The target is a DNA-binding MarR family transcriptional regulator from Pseudonocardiaceae.

Target sequence: MEDVTRLAEHLDAPDDGHDLLGGLDLDRHALPYLLRRAHSRAEALFVDLMCVDDLTPRQITLLTVSAQHPDATMSELAEAAAIDLNTASALIRKLLDNDLLERRRSPTDGRAWLISVTEAGADVLRQVLPHNRELRDAILAPLPPEYRPLFVKCLRMMLDIEPPTR

Starting binder sequence: MTSEEYDREMAELRAAMLELIRESPPEQQPALREIAKRLLDDLEEEALAQSDDLDVEDVGLLYGIYMNRFGRARRALQR

Computed backbone of the complex, before any changes:
Amino acid sequence: MEDVTRLAEHLDAPDDGHDLLGGLDLDRHALPYLLRRAHSRAEALFVDLMCVDDLTPRQITLLTVSAQHPDATMSELAEAAAIDLNTASALIRKLLDNDLLERRRSPTDGRAWLISVTEAGADVLRQVLPHNRELRDAILAPLPPEYRPLFVKCLRMMLDIEPPTR
Amino acid sequence: MTSEEYDREMAELRAAMLELIRESPPEQQPALREIAKRLLDDLEEEALAQSDDLDVEDVGLLYGIYMNRFGRARRALQR
């Protein structure tokens, strides 16, 4: 109705019929969609490129997150890794069985288990470093080189993981 | 990663280790300070060996490895 008051712009129809709604100025409405698409692309590259021993990408993620969160509980690791607790619990148990993680009772809460990375797990993570760089390069490859560090900085700022410059 | 960003990350790691040392029994603190110093030196050596192209993610991973070693050493002294 009055949305047709954008008469001059809709005269430049890119497609036939209702596909215009799908192609029409998605920049404003697409930011969450663009972020989801970018994440899906990064995840596919992770699956393709992250080959360290016989570990799955999610096991590598959990091992990495555990190194970054020493003595975390199972639920804290699941949350940090963005993996549902049931799936994370099964994967963490496999990492414990393979001696890449270890656990101990909390000294302040005897019912809580604290999880940390073993030396064997740390050695696996050192093998991950060159794959991290390869993955990072692959994710950023469509960008001109001068944009790549700025893009990463913007993401860190959006997530509030860049400390303020005071 | 800039030098300022690297220095800030290293300062945060040092502060985290110092906090754990302060929470430890006084008789263990001299040994823990020596362990922390050695681990921080080893981390800097490993970071330099990796390349000039270290990113925040790579430094964060190395931080986790060295913090886990420090935590394990701290627990071993408490036995």
């Amino acid at each position: 109705m009055e949305d047709v008051t954008r008469l001059a712009e809709h005269l430049d129809a890119p497609d036939d019929g209702h596909d215009l709604l799908g192609g029409l100025d998605l920049d404003r409405h697409a930011l969450p969609y663009l972020l989801r698409r970018a994440h899906s692309r990064a995840e596919a590259l992770f699956v393709d490129l992250m080959c360290v021993d016989d570990l799955t990408p999610r096991q590598i993620t959990l091992l990495t997150v555990s190194a970054q969160h020493p003595d975390a509980t199972m639920s804290e690791l699941a949350e940090a890794a963005a993996i549902d607790l049931n799936t994370a619990s099964a994967l963490i148990r496999k990492l414990l069985d393979n001696d890449l993680l270890e656990r101990r009772r909390s000294p302040t809460d005897g019912r809580a288990w604290l999880i940390s990375v073993t030396e064997a797990g740390a050695d696996v993570l050192r093998q991950v470093l060159p794959h991290n760089r390869e993955l990072r390069d692959a994710i950023l490859a469509p960008l001109p080189p001068e944009y790549r560090p700025l893009f990463v900085k913007c993401l860190r700022m959006m997530l509030d993981i860049e400390p303020p410059t005071r | 990663m800039t030098s300022e960003e690297y220095d800030r990350e290293m300062a945060e790691l040092r502060a985290a280790m110092l906090e754990l040392i302060r929470e430890s029994p006084p008789e263990q603190q001299p040994a823990l300070r020596e362990i922390a110093k050695r681990l921080l030196d080893d981390l800097e050596e490993e970071a330099l060996a990796q390349s000039d192209d270290l990113d925040v993610e790579d430094v964060g991973l190395l931080y986790g490895i060295y913090m886990n070693r420090f935590g394990r050493a701290r627990r071993a002294l408490q036995r």

Every structure here, and every gain, loss or tie, is computed rather than measured.

## Trial 1

Do L to F at position 61 and I to E at position 65 undermine the starting binder, the first baseline? In its third helix, L61 rests on target T64, L125 and L129, and I65 on target A122, L125 and R126.

Yes, predicted binding collapses, and no reliable pose emerges. Crowding by the ring or burial of a charge could be responsible.

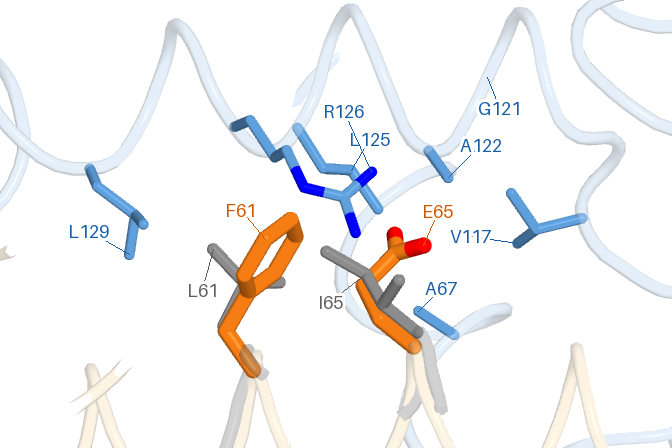
L to F at position 61 and I to E at position 65 are overlaid on the earlier pose (old side chains gray, new orange), with target residues including A122, L125 and L129 in blue. Throughout, dashed lines are the polar contacts of just the one model drawn; the description keeps to bonds found in a majority of the models.

## Trial 2

Does the binder hold on more tightly with just L to V at position 61, the site facing target T64, L125 and L129?

Seemingly yes: predicted binding improves, and this becomes the baseline. V61 keeps target L125 and L129 and trades T64 for Q68. The smaller side chain may seat the helix better, although binder R8 and N68 lose contacts.

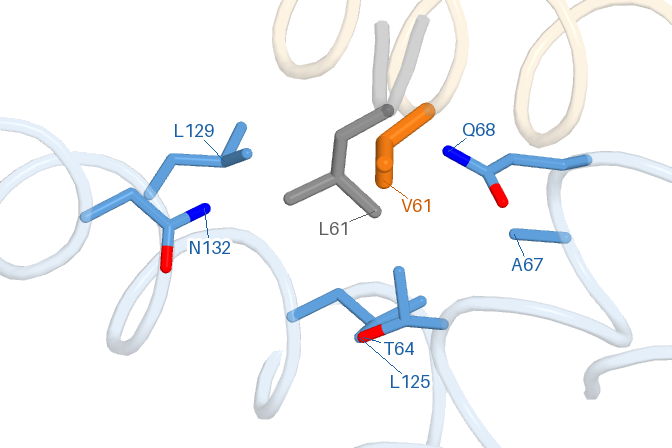
L to V at position 61 is shown with target T64, Q68, L125 and L129.

## Trial 3

Are R to Y at position 8, D to N at position 55 and R to K at position 75 worth making? Binder R8 has no steady partner, loop residue D55 pairs with target R136, and R75 lies against target R104.

Probably not; binding is predicted to fall. The pose shifts, with Y8 meeting target P164 and K75 pairing with target D71 and E102. Losing the salt bridges from binder D55 to target R136 and binder R69 to target E119 may outweigh these gains.

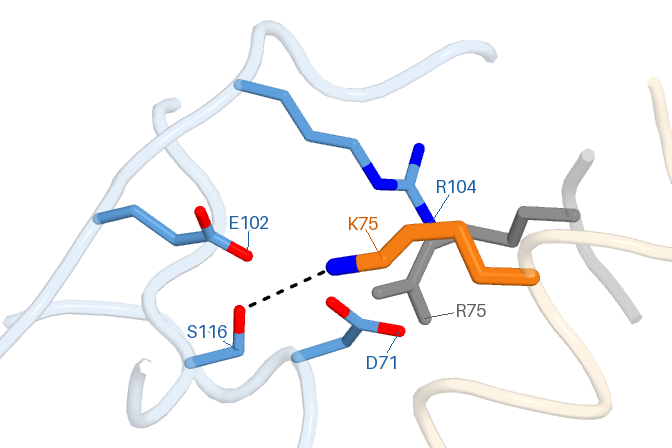
R to K at position 75 is shown with target D71, E102, R104 and S116.

## Trial 4

Do E to Y at position 9 and I to W at position 65 undermine the baseline? Binder E9 makes no lasting contact, while I65 touches target A122 and L125.

Yes, severely: the prediction yields no dependable complex. Tryptophan may be too bulky for this site, though its effect is not isolated.

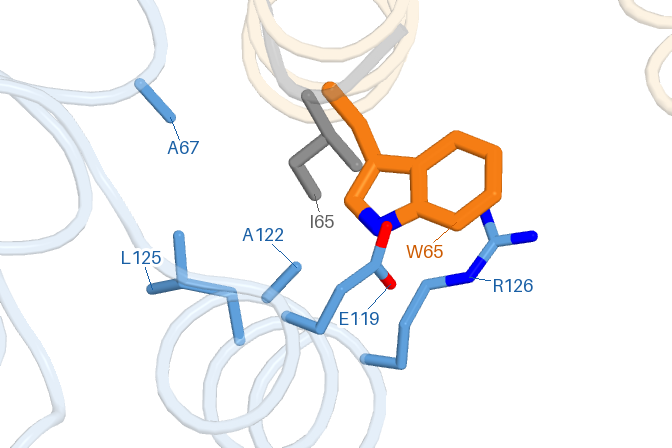
I to W at position 65 appears with target A122, L125 and R126.

## Trial 5

Does the grip tighten with E to R at position 46 and V to G at position 56? E46, in the binder's second helix, forms a salt bridge with target R126; V56 has no steady partner.

Seemingly not; the modelled grip loosens. R46 puts a positive charge beside target R126, probably turning attraction into repulsion. G56 gains no contact, and glycine may also destabilize the third helix.

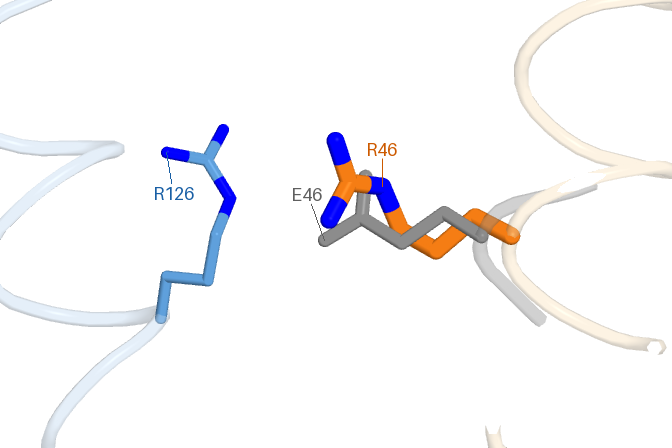
E to R at position 46 appears beside target R126.

## Trial 6

Is it worth combining R to T at position 8, E to D at position 46 and R to F at position 69? Binder R8 is unengaged, while E46 pairs with target R126 and R69 with target E119.

Probably not; weaker binding is expected. T8 stays unengaged, and D46 keeps its bridge but loses its packing. F69 rests on target E119 and A122, and binder R72 also loses its bridge to E119. Leaving that acid without either partner may explain the decline.

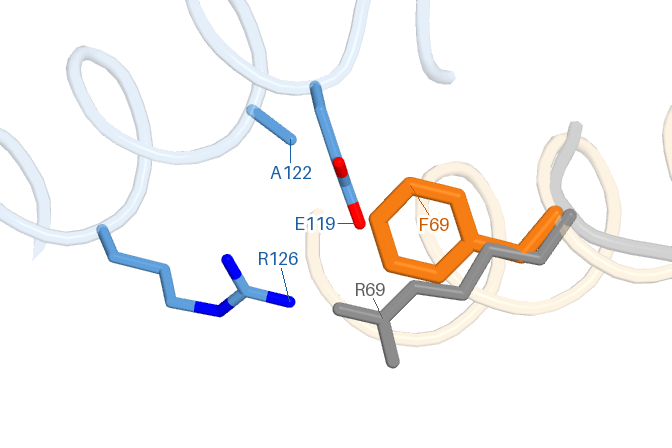
R to F at position 69 is drawn with target E119, A122 and R126.

## Trial 7

Does R to K at position 75 alone undermine the baseline? This arginine, late in the binder's third helix, lies against target R104 despite their like charges.

Yes, the predicted loss is large. K75 remains near R104 but no longer packs against it. Arginines can stack their flat ends in a way lysine cannot, which may matter, but the contacts do not fully explain so steep a drop.

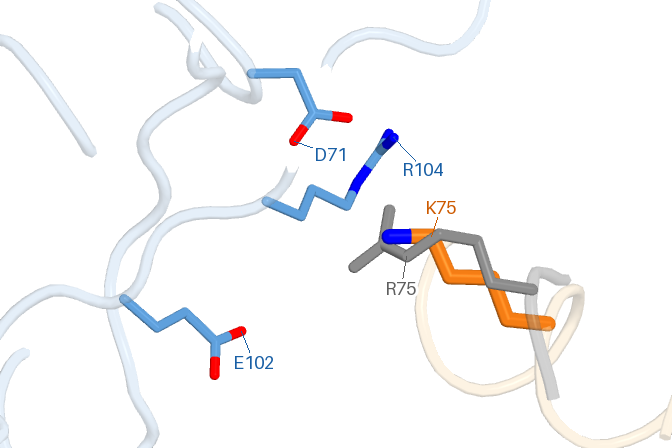
R to K at position 75 is drawn with target D71, E102 and R104.

## Trial 8

Does R to K at position 69 give a tighter hold? Binder R69 pairs with target E119 but also sits near the positive R126.

Seemingly not; the predicted hold is similar, and the baseline stays. K69 keeps the salt bridge, suggesting that either positive side chain can serve.

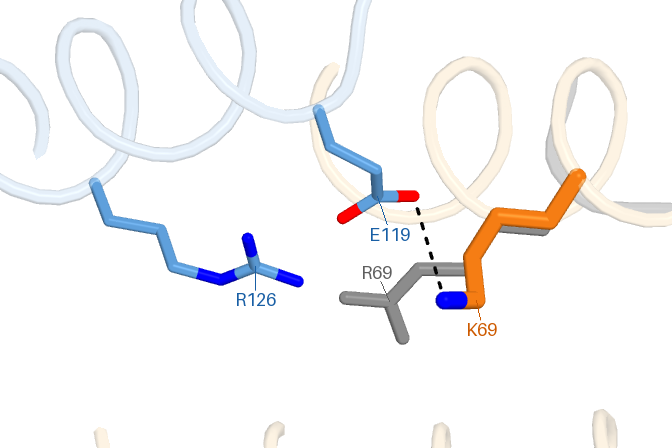
R to K at position 69 is shown with target E119 and R126.

## Trial 9

Is R to A at position 14 worthwhile? R14, in the binder's first helix, has no regular contact with the target.

Not for binding; little change is expected, and it is not kept. A14 is equally uninvolved, which probably explains the tie.

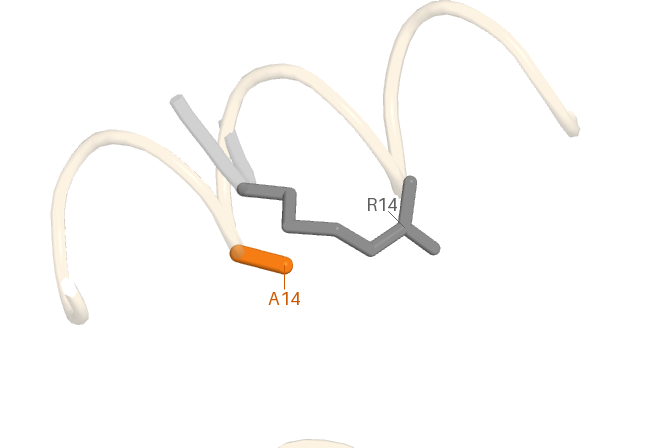
R to A at position 14 is shown, with no target residue close enough to draw.

## Trial 10

Do E to G at position 5 and R to K at position 72 undermine the baseline? Binder E5 hydrogen-bonds to target T165, while R72 bridges target E102 and E119 and bonds to the V117 backbone.

No, predicted binding keeps pace, though neither is adopted. G5 loses its contact, and K72 retains only E102. Binder N68 picks up a bond to the target V117 backbone, perhaps compensating.

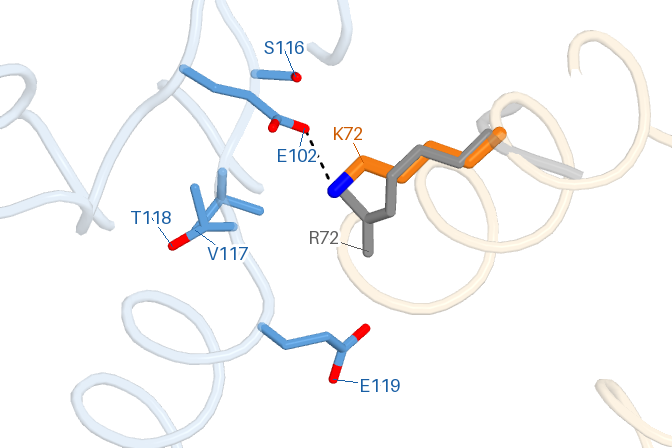
R to K at position 72 appears with target E102, V117 and E119.

## Trial 11

Does the binder hold more tightly with D to F at position 58 and G to L at position 64? Binder D58 touches target L129 and hydrogen-bonds to N132; G64 grazes target A67 and P70.

Seemingly not; the computed grip weakens drastically, leaving no trustworthy pose. Added bulk may hold the helix off the target, and phenylalanine cannot replace the hydrogen bond.

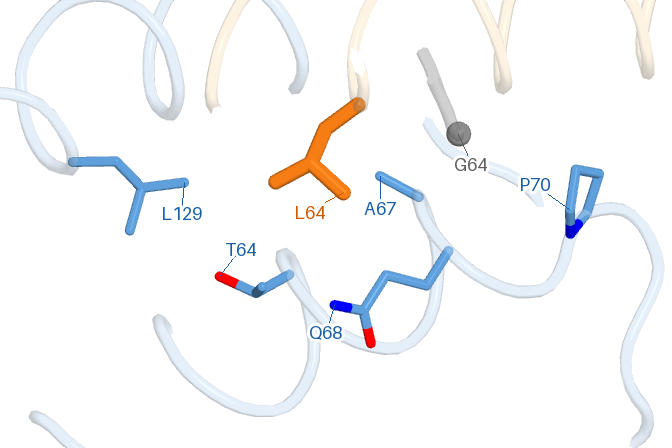
G to L at position 64 appears with target A67, Q68 and P70.

## Trial 12

Are G to A at position 60 and Y to R at position 63 worth it? In the binder's third helix, G60 just brushes target Q68 and Y63 has no steady partner.

Probably, yes. A gain in binding is predicted, and both enter the baseline. A60 settles against target Q68, which R63 only skims. Binder D53, E57 and N68 gain backbone-mediated hydrogen bonds with target R136, Q68 and V117, respectively. Alanine may steady the helix, but neither substitution can be credited alone.

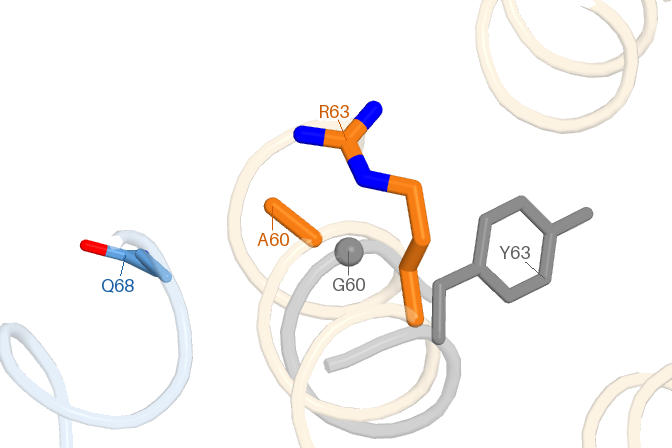
G to A at position 60 and Y to R at position 63 are shown with target Q68.

## Trial 13

Do D to Q at position 53, M to R at position 67 and R to Q at position 72 undermine the baseline? Binder D53 pairs with target R133, M67 rests on target P70, and R72 engages target E102, E119 and V117.

Yes, predicted binding declines. Q53 moves to target P130, R67 scarcely reaches P70, and Q72 offers only a hydrogen bond to E102. The lost salt bridges plausibly cost more than new contacts from the binder's loop repay.

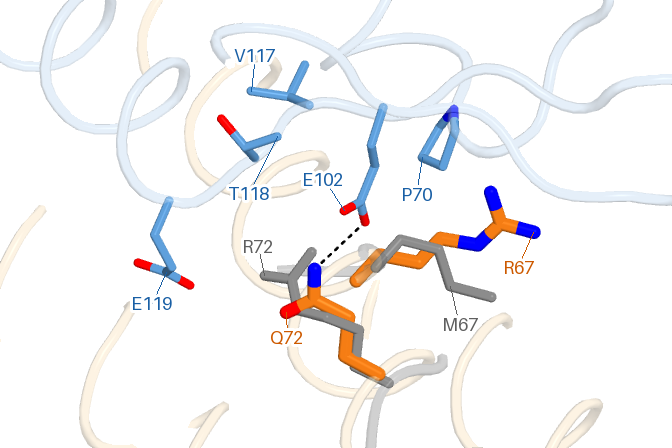
R to Q at position 72 and M to R at position 67 appear with target P70, E102 and E119.

## Trial 14

Does the hold tighten with E to G at position 57, R to I at position 72 and R to M at position 75? Binder E57 engages target Q68 and R156, R72 bridges target E102 and E119, and R75 leans on target R104.

Seemingly not; the modelled hold is far weaker. G57 and I72 make only glancing contacts, while M75 moves onto target D71 and P107. Removing salt bridges at both ends of the helix is a likely cause.

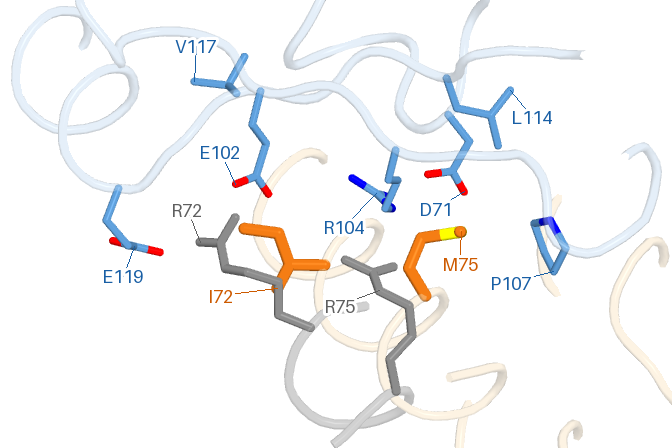
R to I at position 72 and R to M at position 75 appear with target D71, E102, R104 and E119.

## Trial 15

Would D to K at position 55, R to Q at position 69 and R to K at position 72 pay off? Binder D55 pairs with target R136, R69 with target E119, and R72 with target E102 and E119.

Probably not; binding is predicted to drop. K55 brings a like charge to R136, Q69 lets go of E119, and K72 bridges only E119. Since K72 is tolerated in trial 10, the other substitutions are the likelier causes.

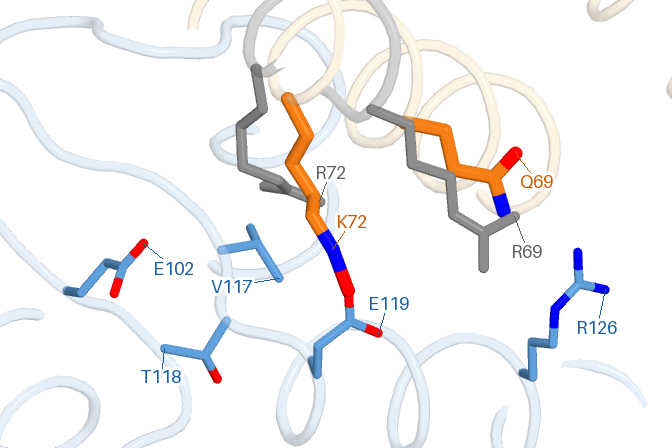
R to K at position 72 and R to Q at position 69 are drawn with target E102, E119 and R126.

## Trial 16

Does I to L at position 65 undermine the baseline, where binder I65 rests on target A122?

No, it keeps pace in the prediction, and isoleucine stays. L65 also reaches target A67 and V117, while binder D53 loses its backbone bond to target R136. A similarly sized nonpolar side chain apparently fits equally well.

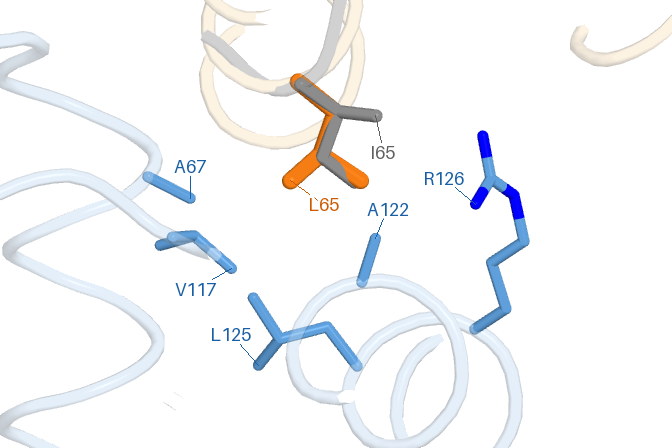
I to L at position 65 is shown with target A67, V117 and A122.

## Trial 17

Do V to Y at position 61 and L to F at position 62 strengthen the grip? Binder V61 nestles among target Q68, L125 and L129, and L62 also touches L129.

Seemingly not; predicted binding falls sharply, with no credible pose. As in trial 1, an aromatic ring at position 61 may be too large, though neither trial tests it alone.

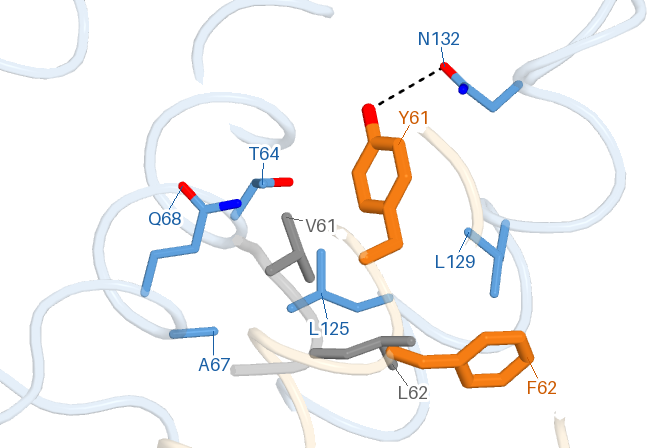
V to Y at position 61 and L to F at position 62 appear with target Q68, L125 and L129.

## Trial 18

Are Q to I at position 50, A to R at position 60 and R to K at position 69 worth making? Binder Q50 skims target R126, L129 and P130, A60 rests on target Q68, and R69 pairs with target E119.

Probably, yes. Stronger binding is predicted, and all three are kept. I50 lies against target L129 and P130, R60 only brushes target A67 and Q68, and K69 holds E119 while clearing R126. Given the tie in trial 8, the added nonpolar contact from I50 is a plausible but unisolated cause.

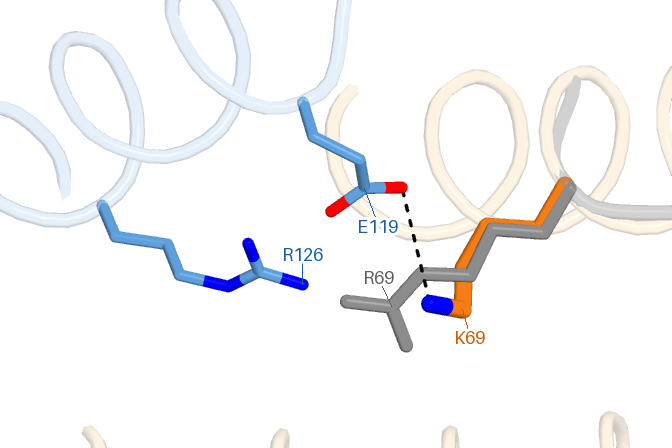
R to K at position 69 is drawn with target E119 and R126.

## What the predictions favor

The best design comes from trial 18 and is predicted to bind far better than the start. It carries forward I50, R60, V61, R63 and K69.

Final binder sequence: MTSEEYDREMAELRAAMLELIRESPPEQQPALREIAKRLLDDLEEEALAISDDLDVEDVRVLRGIYMNKFGRARRALQR

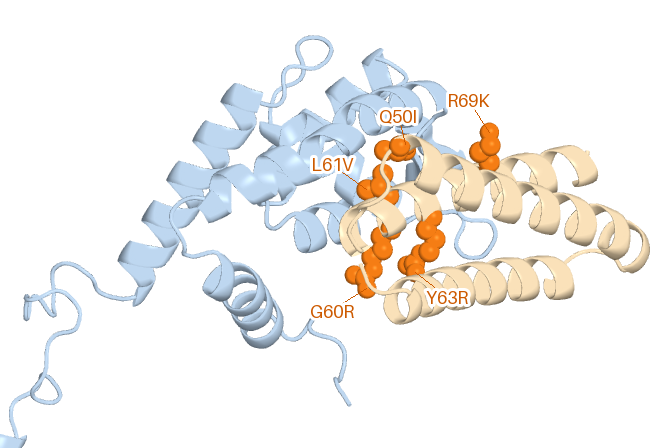
The final complex shows the target in pale blue and the binder in pale orange, with side chains that differ from the start as orange spheres.

The predictions favor a third helix with modestly sized nonpolar side chains facing target A122, L125 and L129: valine at binder position 61, leucine at 62, and isoleucine or leucine at 65. Binder I50 extends this patch toward target P130, and binder M67 covers target P70.

Around that core, they favor complementary charges. Acidic binder residues at 46 and 53 meet target R126 and R133, and lysine or arginine at 69 and 72 serves target E119 and E102. Binder E57, D58 and N68 add hydrogen bonds to target Q68, N132 and V117. Position 75 does best with arginine, even beside target R104.

Variants fare worse in the predictions when they bring bulky groups to positions 58, 61, 62, 64 or 65, put a charge at 65, or remove or reverse the charges at 46, 53, 55, 69 or 72, although these warnings all come from combined substitutions. The clearest single substitution to avoid is R to K at position 75.